# Substitutions in a minibinder against a YdhG-like protein

The target is a YdhG-like domain-containing protein.

Target sequence: MPELKTRPTDVPPANFIASVDHAGRREDSAKLCALLEEITGEKPVMWGSSIIGFGRYTYVNTTNKPADWPIIGFSPRKANMSLYIMPGFKARPELMDGLGKFKTSVSCLYFNRLSDLDADRLRRLCAWSVETMRERYPTC

Starting minibinder sequence: SSELLSELLEELKFLKDDDDLDMFQPMYNQNKDSLSPEERQRVEEIYQRVVENGGDAEEVLEE

The predicted pose of the binder on its target:
Amino acid sequence: MPELKTRPTDVPPANFIASVDHAGRREDSAKLCALLEEITGEKPVMWGSSIIGFGRYTYVNTTNKPADWPIIGFSPRKANMSLYIMPGFKARPELMDGLGKFKTSVSCLYFNRLSDLDADRLRRLCAWSVETMRERYPTC
Amino acid sequence: SSELLSELLEELKFLKDDDDLDMFQPMYNQNKDSLSPEERQRVEEIYQRVVENGGDAEEVLEE
Repeated sequence: MPELKTRPTDVPPANFIASVDHAGRREDSAKLCALLEEITGEKPVMWGSSIIGFGRYTYVNTTNKPADWPIIGFSPRKANMSLYIMPGFKARPELMDGLGKFKTSVSCLYFNRLSDLDADRLRRLCAWSVETMRERYPTC
Repeated sequence: SSELLSELLEELKFLKDDDDLDMFQPMYNQNKDSLSPEERQRVEEIYQRVVENGGDAEEVLEE
């Protein structure tokens, strides 16, 4: 697989959030930043053009080279909010019980508004994801 | 692994920009050990063609 282009940038996440056309997703992006900063203890950083990431880990890619990715992150998109739950949803399916209105892929949670989700259950899912990723990729 | 393969192939259909394409890589890397060598080769070949085609999975997956 090719080298990642999505890397940390100096663009303030607040500037990117202000540029989001959807008012509800602008508001929810600010709330999600506060939540993920609280959970991770990390400041939000723009990764590439559209991803707000928290923390960093390094993995060995398919060509045996190091690559970096945020521990947790999200992207306010035109159609929805994408939240990256890197461990996926199969190990702890009960964490999805009562979460609200969403869709998933392998590692992405898609939702329209934070008000479509239960705040406490979302916090638990995010905290579990961060803990799991930190256990898989301990920092020196 | 057949379920995971199907999920990965479906996800390839929705990769629209560079950040989407790049998100696929760490996700795939965490899950690839559950795939056979043939399944890994298939996913990686299709992904490479999607990258080369500027993220247009419809054209690539028609093959």

All structures and changes in binding described here are computed predictions, not laboratory measurements.

Step 1. Changing the binder's aspartate 19 to histidine, near the start of helix 2, is predicted to be damaging, so the starting design remains the running best. The aspartate hydrogen bonds to the target's Thr6, Ser49 and Ser50, including the backbone of both serines. Histidine gives these up for bonds to target Arg77 and Tyr84, and binder Asp20 loses its salt bridge to Arg77. A compact carboxylate probably fits this cluster of hydrogen bond donors better than a ring does.

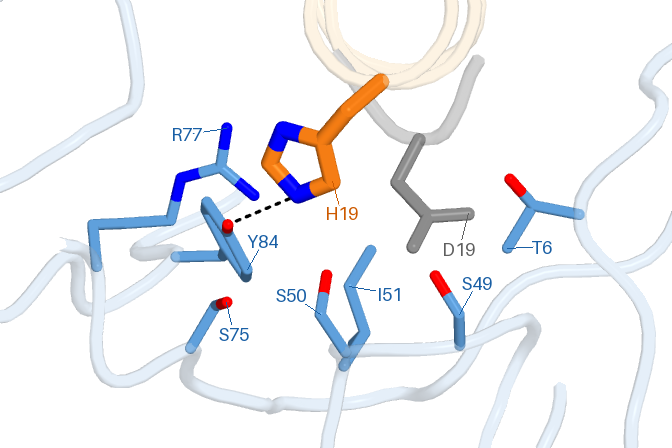
Aspartate 19 to histidine, with the old side chain in gray, the new one in orange, and target residues including Thr6, Ser49, Ser50, Arg77 and Tyr84 in blue. These views use one predicted model apiece and draw its polar contacts as dashes; the description keeps to bonds found in a majority of the models.

Step 2. The substitution of methionine 23 to phenylalanine, in binder helix 2, is predicted to be tolerated. Methionine lies against a hydrophobic patch formed by the target's Trp69, Tyr84 and Met86. The ring covers the same patch and also reaches target Ser107, but the added contact brings no clear benefit, so methionine stays.

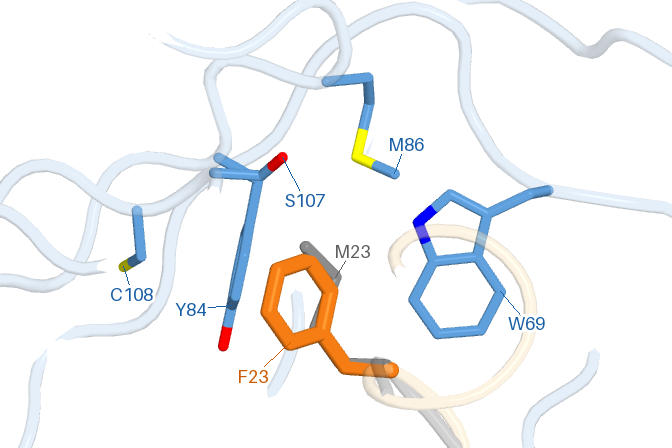
Methionine 23 to phenylalanine, with target Trp69, Tyr84, Met86 and Ser107.

Step 3. In the loop before the binder's second helix, aspartate 17 to glycine is predicted to be tolerated. Removing the side chain removes a salt bridge to target Arg77. That bridge may be dispensable because binder Asp20 pairs with the same arginine. With nothing gained, the running best is unchanged.

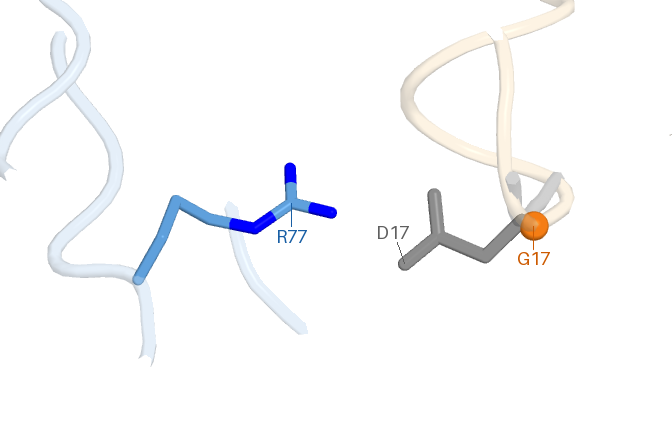
Aspartate 17 to glycine, with target Arg77.

Step 4. Changing asparagine 31 to valine, further along binder helix 2, is predicted to be neutral and is not kept. Both side chains only graze the target's Val106, so exchanging a polar amide for a small hydrophobic group probably buries little new surface.

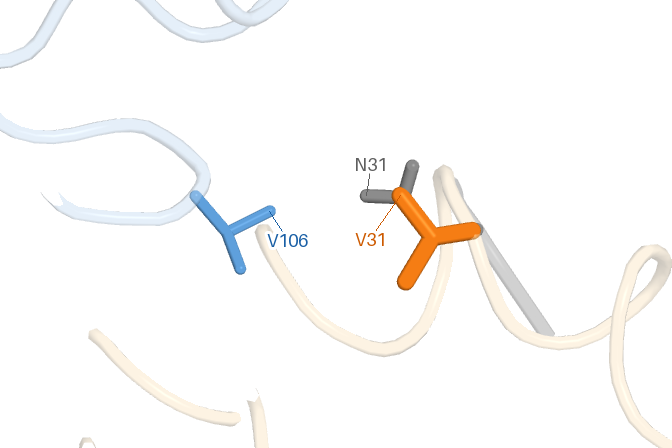
Asparagine 31 to valine, with target Val106.

Step 5. Methionine 27 to phenylalanine, also in binder helix 2, is predicted to be tolerated. Methionine rests on the target's Val106 and Ser107, and phenylalanine keeps both while extending to target Met86. The site appears to accept a flexible hydrophobic chain and a flat ring about equally, and methionine remains.

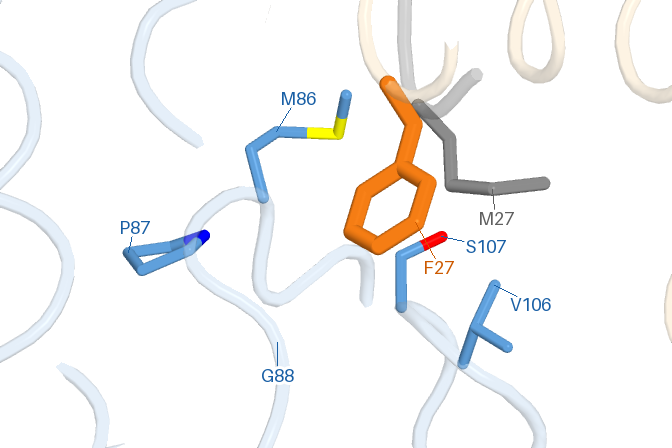
Methionine 27 to phenylalanine, with target Met86, Val106 and Ser107.

Step 6. In the middle of binder helix 2, proline 26 to alanine is predicted to be advantageous, and this design becomes the running best. Proline touches the target's Tyr59, Trp69 and Met86, whereas alanine touches only Trp69. Nearby, binder Met23 picks up target Ser107, and binder Gln30 trades a hydrogen bond to the backbone of target Met86 for one to Tyr137. Since position 26 itself loses contact, the gain may come from the backbone: proline lacks the amide hydrogen that a regular helix needs, while alanine supplies it and takes up little room.

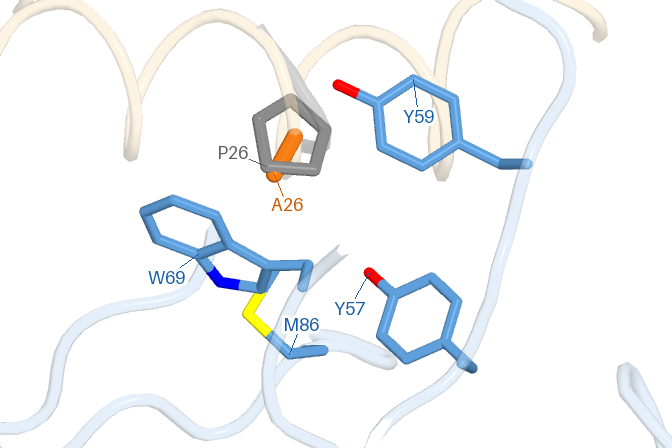
Proline 26 to alanine, with target Tyr57, Tyr59, Trp69 and Met86.

Step 7. Reversing a charge in binder helix 1, glutamate 7 to lysine, is predicted to be tolerated. The salt bridge to target Lys90 disappears, and the new lysine leans on target Val106 instead. Either the bridge contributes little or the new contact makes up for it. The running best keeps glutamate.

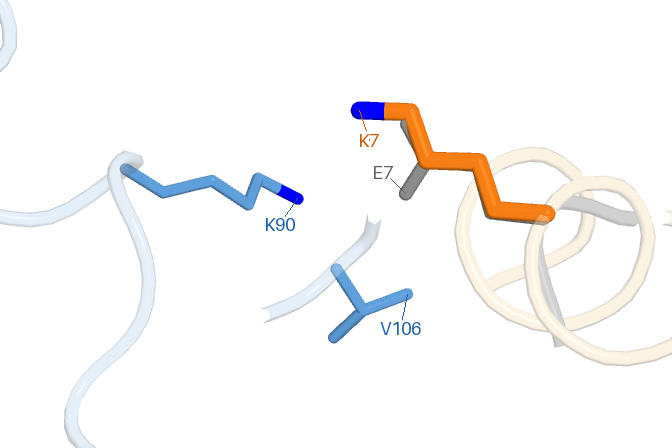
Glutamate 7 to lysine, with target Lys90 and Val106.

Step 8. Tyrosine 47 to asparagine, in binder helix 3, is predicted to be damaging and is discarded. The tyrosine lies against Met1 and Pro2 at the target's N-terminus, while asparagine makes no lasting contact with the target. A broad aromatic ring likely gives these nonpolar residues a surface that a short, polar side chain cannot provide.

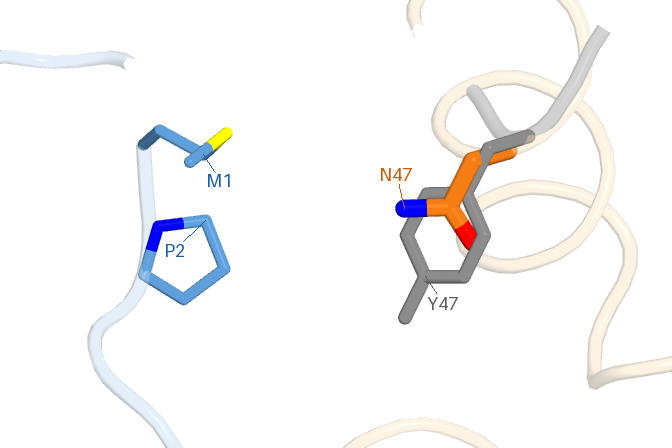
Tyrosine 47 to asparagine, with target Met1 and Pro2.

Step 9. At the next binder position, glutamine 48 to phenylalanine is predicted to be neutral. Glutamine only brushes target Pro2, and the ring finds no stable partner on the target. Elsewhere, binder Lys32 comes into contact with target Thr62, without evident benefit. Hydrophobic bulk seems to offer little this far out on the rim, and glutamine stays.

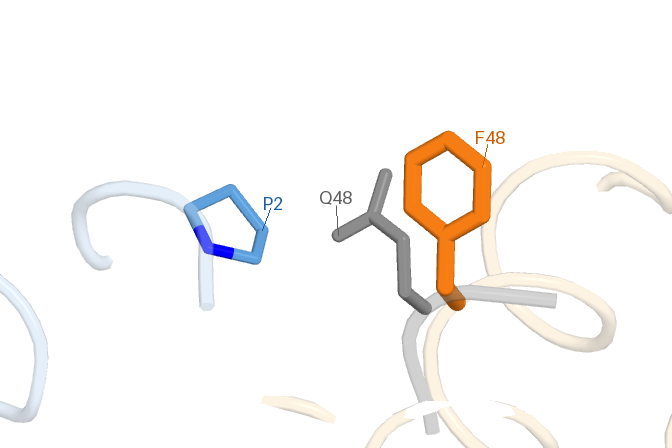
Glutamine 48 to phenylalanine, with target Pro2.

Step 10. Changing glutamate 11 to histidine, in binder helix 1, is predicted to be advantageous, and His11 joins Ala26 in the running best. Glutamate hydrogen bonds to target Ser105 and the backbone of Val106. Histidine keeps the Ser105 bond and sets its ring against target Cys108. Binder Glu7 now bonds to the Val106 backbone, and both it and binder Leu8 touch that valine as binder Leu4 lets go. The benefit may come from a side chain that can both hydrogen bond and pack, from the rearranged contacts along the helix, or from both.

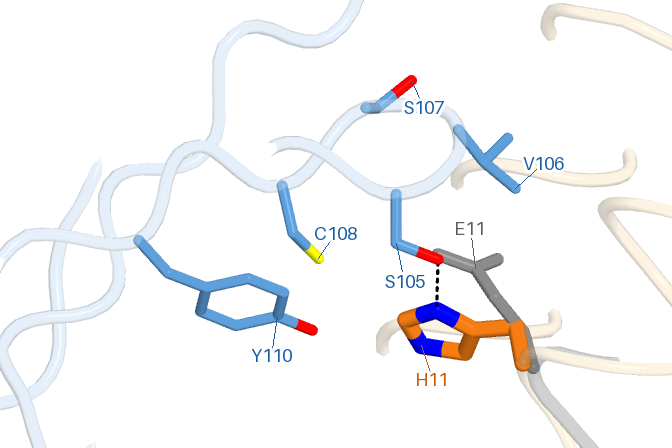
Glutamate 11 to histidine, with target Ser105, Val106 and Cys108.

Step 11. Late in binder helix 2, glutamine 30 to phenylalanine is predicted to be tolerated. Glutamine touches the target's Met86 and Met133 and hydrogen bonds to its Arg136 and Tyr137. Phenylalanine lies against all of these and target Pro87, with a backbone hydrogen bond to Arg136, while binder Glu7 loses hold of target Val106. Broader packing seems roughly to balance the lost bonds, and the substitution is not carried forward.

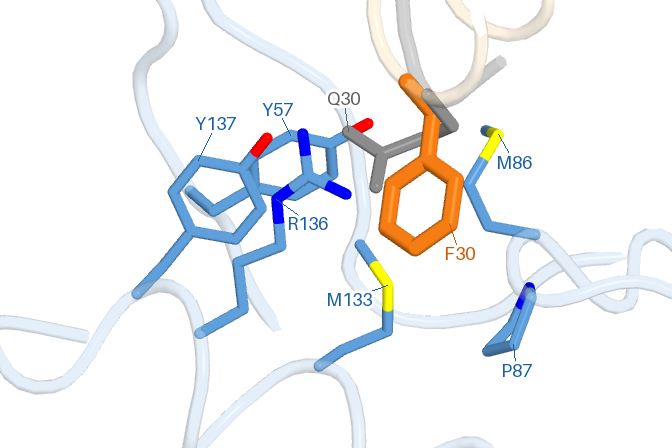
Glutamine 30 to phenylalanine, with target Met86, Pro87, Met133, Arg136 and Tyr137.

Step 12. Asparagine 31 to phenylalanine, in binder helix 2, is predicted to be tolerated. Asparagine scarcely reaches the target's Val106 and Ser107, whereas the ring settles against its Pro87 and Val106. Binder Asn29 also gains a hydrogen bond to target Tyr137. The contacts do not explain why these additions bring no gain. Asparagine is retained.

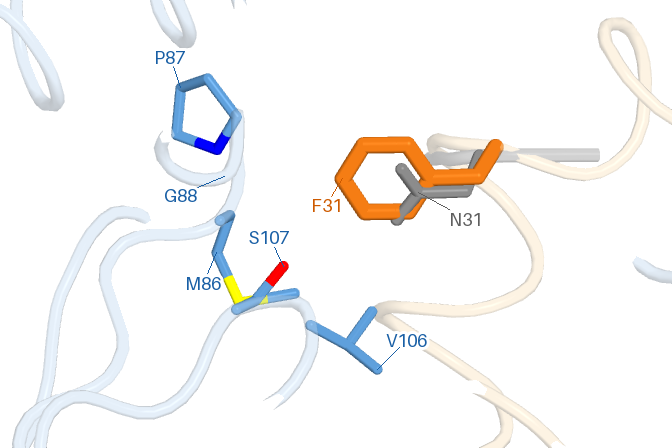
Asparagine 31 to phenylalanine, with target Pro87, Val106 and Ser107.

Step 13. At the start of binder helix 1, serine 2 to asparagine is predicted to be neutral. Neither residue makes a consistent contact with the target, and exchanging small polar side chains away from the interface would be expected to matter little. The running best stays as it is.

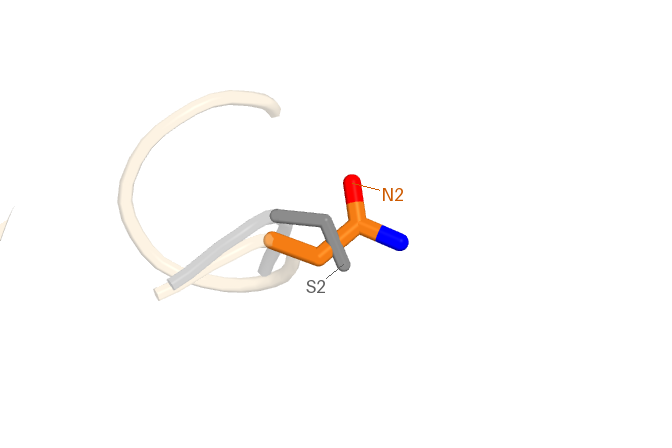
Serine 2 to asparagine, with no target residue close enough to be drawn.

Step 14. Changing alanine 26 to leucine, in binder helix 2, is predicted to be damaging, so alanine stays. Leucine keeps the contact with target Trp69 and adds target Leu4 and Tyr59. However, binder Glu7 loses its salt bridge to target Lys90, and binder Leu8 parts from target Val106. Leucine forms helices readily, so its bulk is the likelier problem, perhaps shifting how the binder sits. Both proline and leucine touch more of the target than alanine does, yet both fare worse.

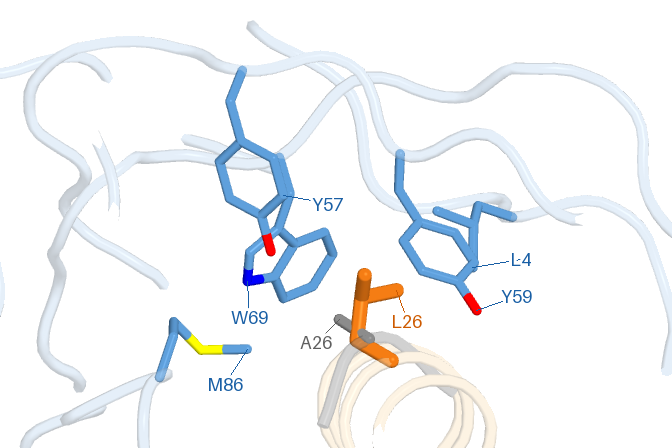
Alanine 26 to leucine, with target Leu4, Tyr59, Trp69 and Met86.

Step 15. Glutamine 30 to tyrosine, in binder helix 2, is predicted to be tolerated but is not adopted. Like phenylalanine, tyrosine exchanges glutamine's side-chain hydrogen bonds for wider contact across the target's Met86, Pro87, Met133, Arg136 and Tyr137, with a backbone bond to Arg136. Binder Glu7 again releases target Val106. The added hydroxyl makes no apparent difference.

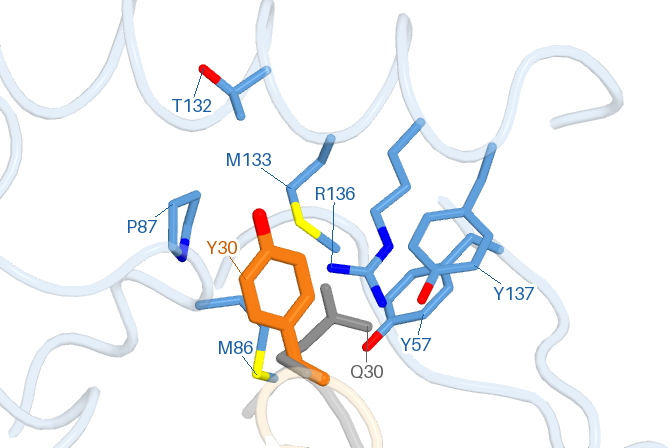
Glutamine 30 to tyrosine, with target Met86, Pro87, Met133, Arg136 and Tyr137.

Step 16. In binder helix 1, glutamate 3 to alanine is predicted to be neutral. This glutamate forms a salt bridge with target Lys90 in the starting design, but in the running best it hardly meets that lysine. Alanine, which has no steady partner on the target, therefore seems to give up little. Glutamate remains.

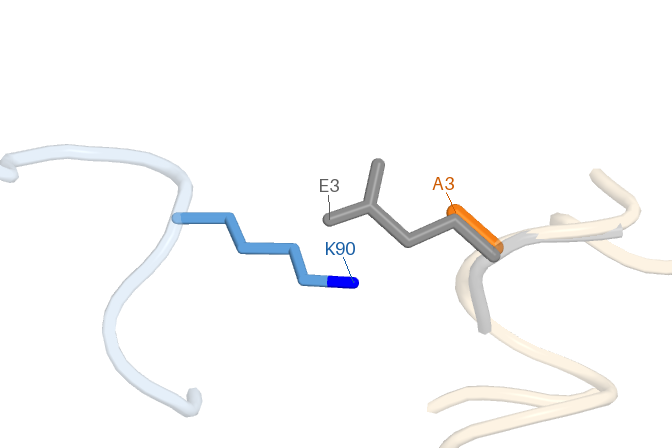
Glutamate 3 to alanine, with target Lys90.

Step 17. The substitution of glutamine 30 to aspartate, in binder helix 2, is predicted to be tolerated. The shorter, charged side chain leaves the target's Met86 and Met133 and hydrogen bonds to its Tyr57 and Tyr137, while the backbone bonds to target Arg136. This mixed surface of methionines, tyrosines and an arginine appears to offer comparable options to polar and aromatic residues. The running best keeps glutamine.

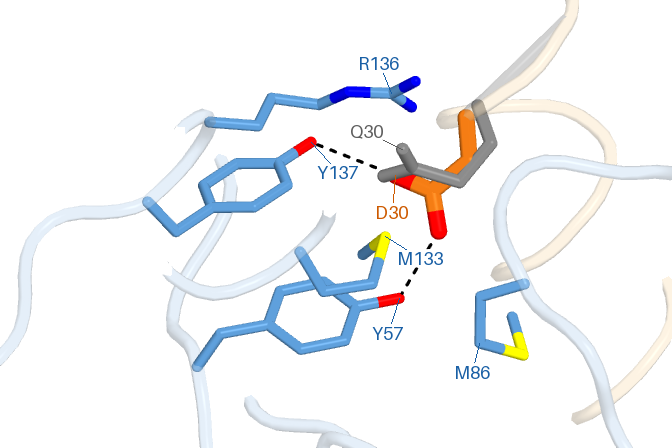
Glutamine 30 to aspartate, with target Tyr57, Met86, Met133, Arg136 and Tyr137.

Step 18. Methionine 23 to phenylalanine, now made in a binder carrying Ala26 and His11, is predicted to be damaging and is discarded. The ring keeps methionine's contacts with target Trp69, Tyr84, Met86 and Cys108 and adds Ser107. Meanwhile, binder His11 loses Cys108, and binder Glu7 loses target Val106. The Glu7 loss also accompanies the tolerated substitutions at position 30, so crowding of His11 is the more plausible cause, though no variant isolates it. The same substitution is tolerated in step 2, a reminder that an outcome depends on the surrounding sequence.

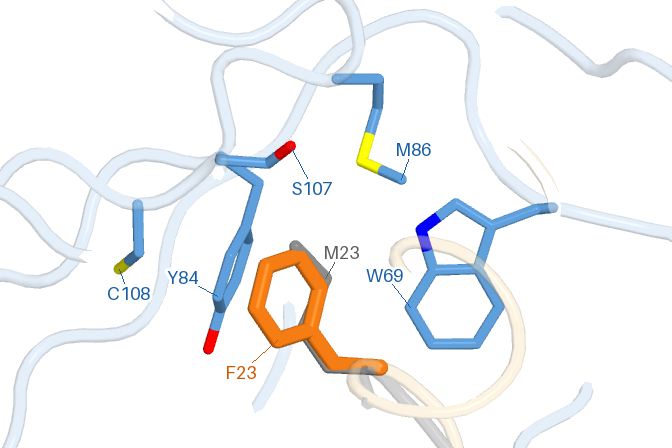
Methionine 23 to phenylalanine, with target Trp69, Tyr84, Met86, Ser107 and Cys108.

The best design overall is the one from step 10, which carries proline 26 to alanine and glutamate 11 to histidine. It is predicted to be far better than the starting design, and its interface is modelled with confidence.

Final minibinder sequence: SSELLSELLEHLKFLKDDDDLDMFQAMYNQNKDSLSPEERQRVEEIYQRVVENGGDAEEVLEE

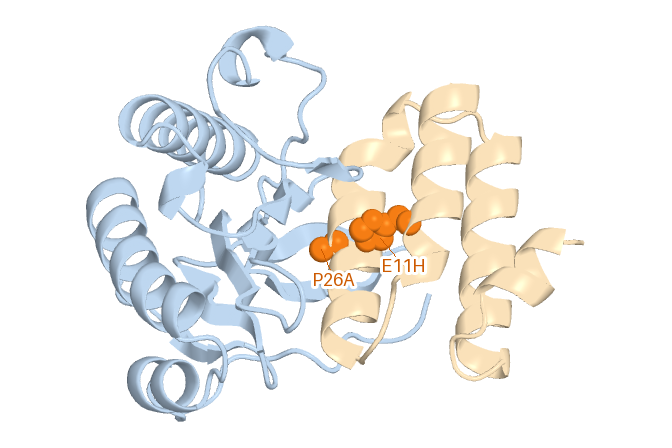
The whole final complex, with the target in pale blue, the binder in pale orange, and the side chains that differ from the start, His11 and Ala26, as orange spheres.

For this target, the predictions favor a binder whose second helix carries most of the interface. At binder position 19 they favor aspartate, bonded to the target's Thr6, Ser49 and Ser50. The binder's neighboring Asp18, Asp20 and Asp22 engage target Lys5, Arg77 and Thr6, although no substitution tests them. Facing the patch around target Trp69, the preferred residues are a flexible methionine at binder position 23 and a small, helix-friendly alanine at 26. Position 27 accepts either methionine or phenylalanine.

On the flanking helices, the predictions favor histidine at binder position 11, against target Ser105 and Cys108, and a tyrosine ring at 47, against target Met1 and Pro2. Binder positions 30 and 31 accept varied chemistry, and the individual substitutions at 2, 3, 7, 17 and 48 make little difference. The changes to avoid are histidine at 19, proline or a bulky residue such as leucine at 26, a short polar residue such as asparagine at 47, and phenylalanine at 23 once His11 and Ala26 are in place.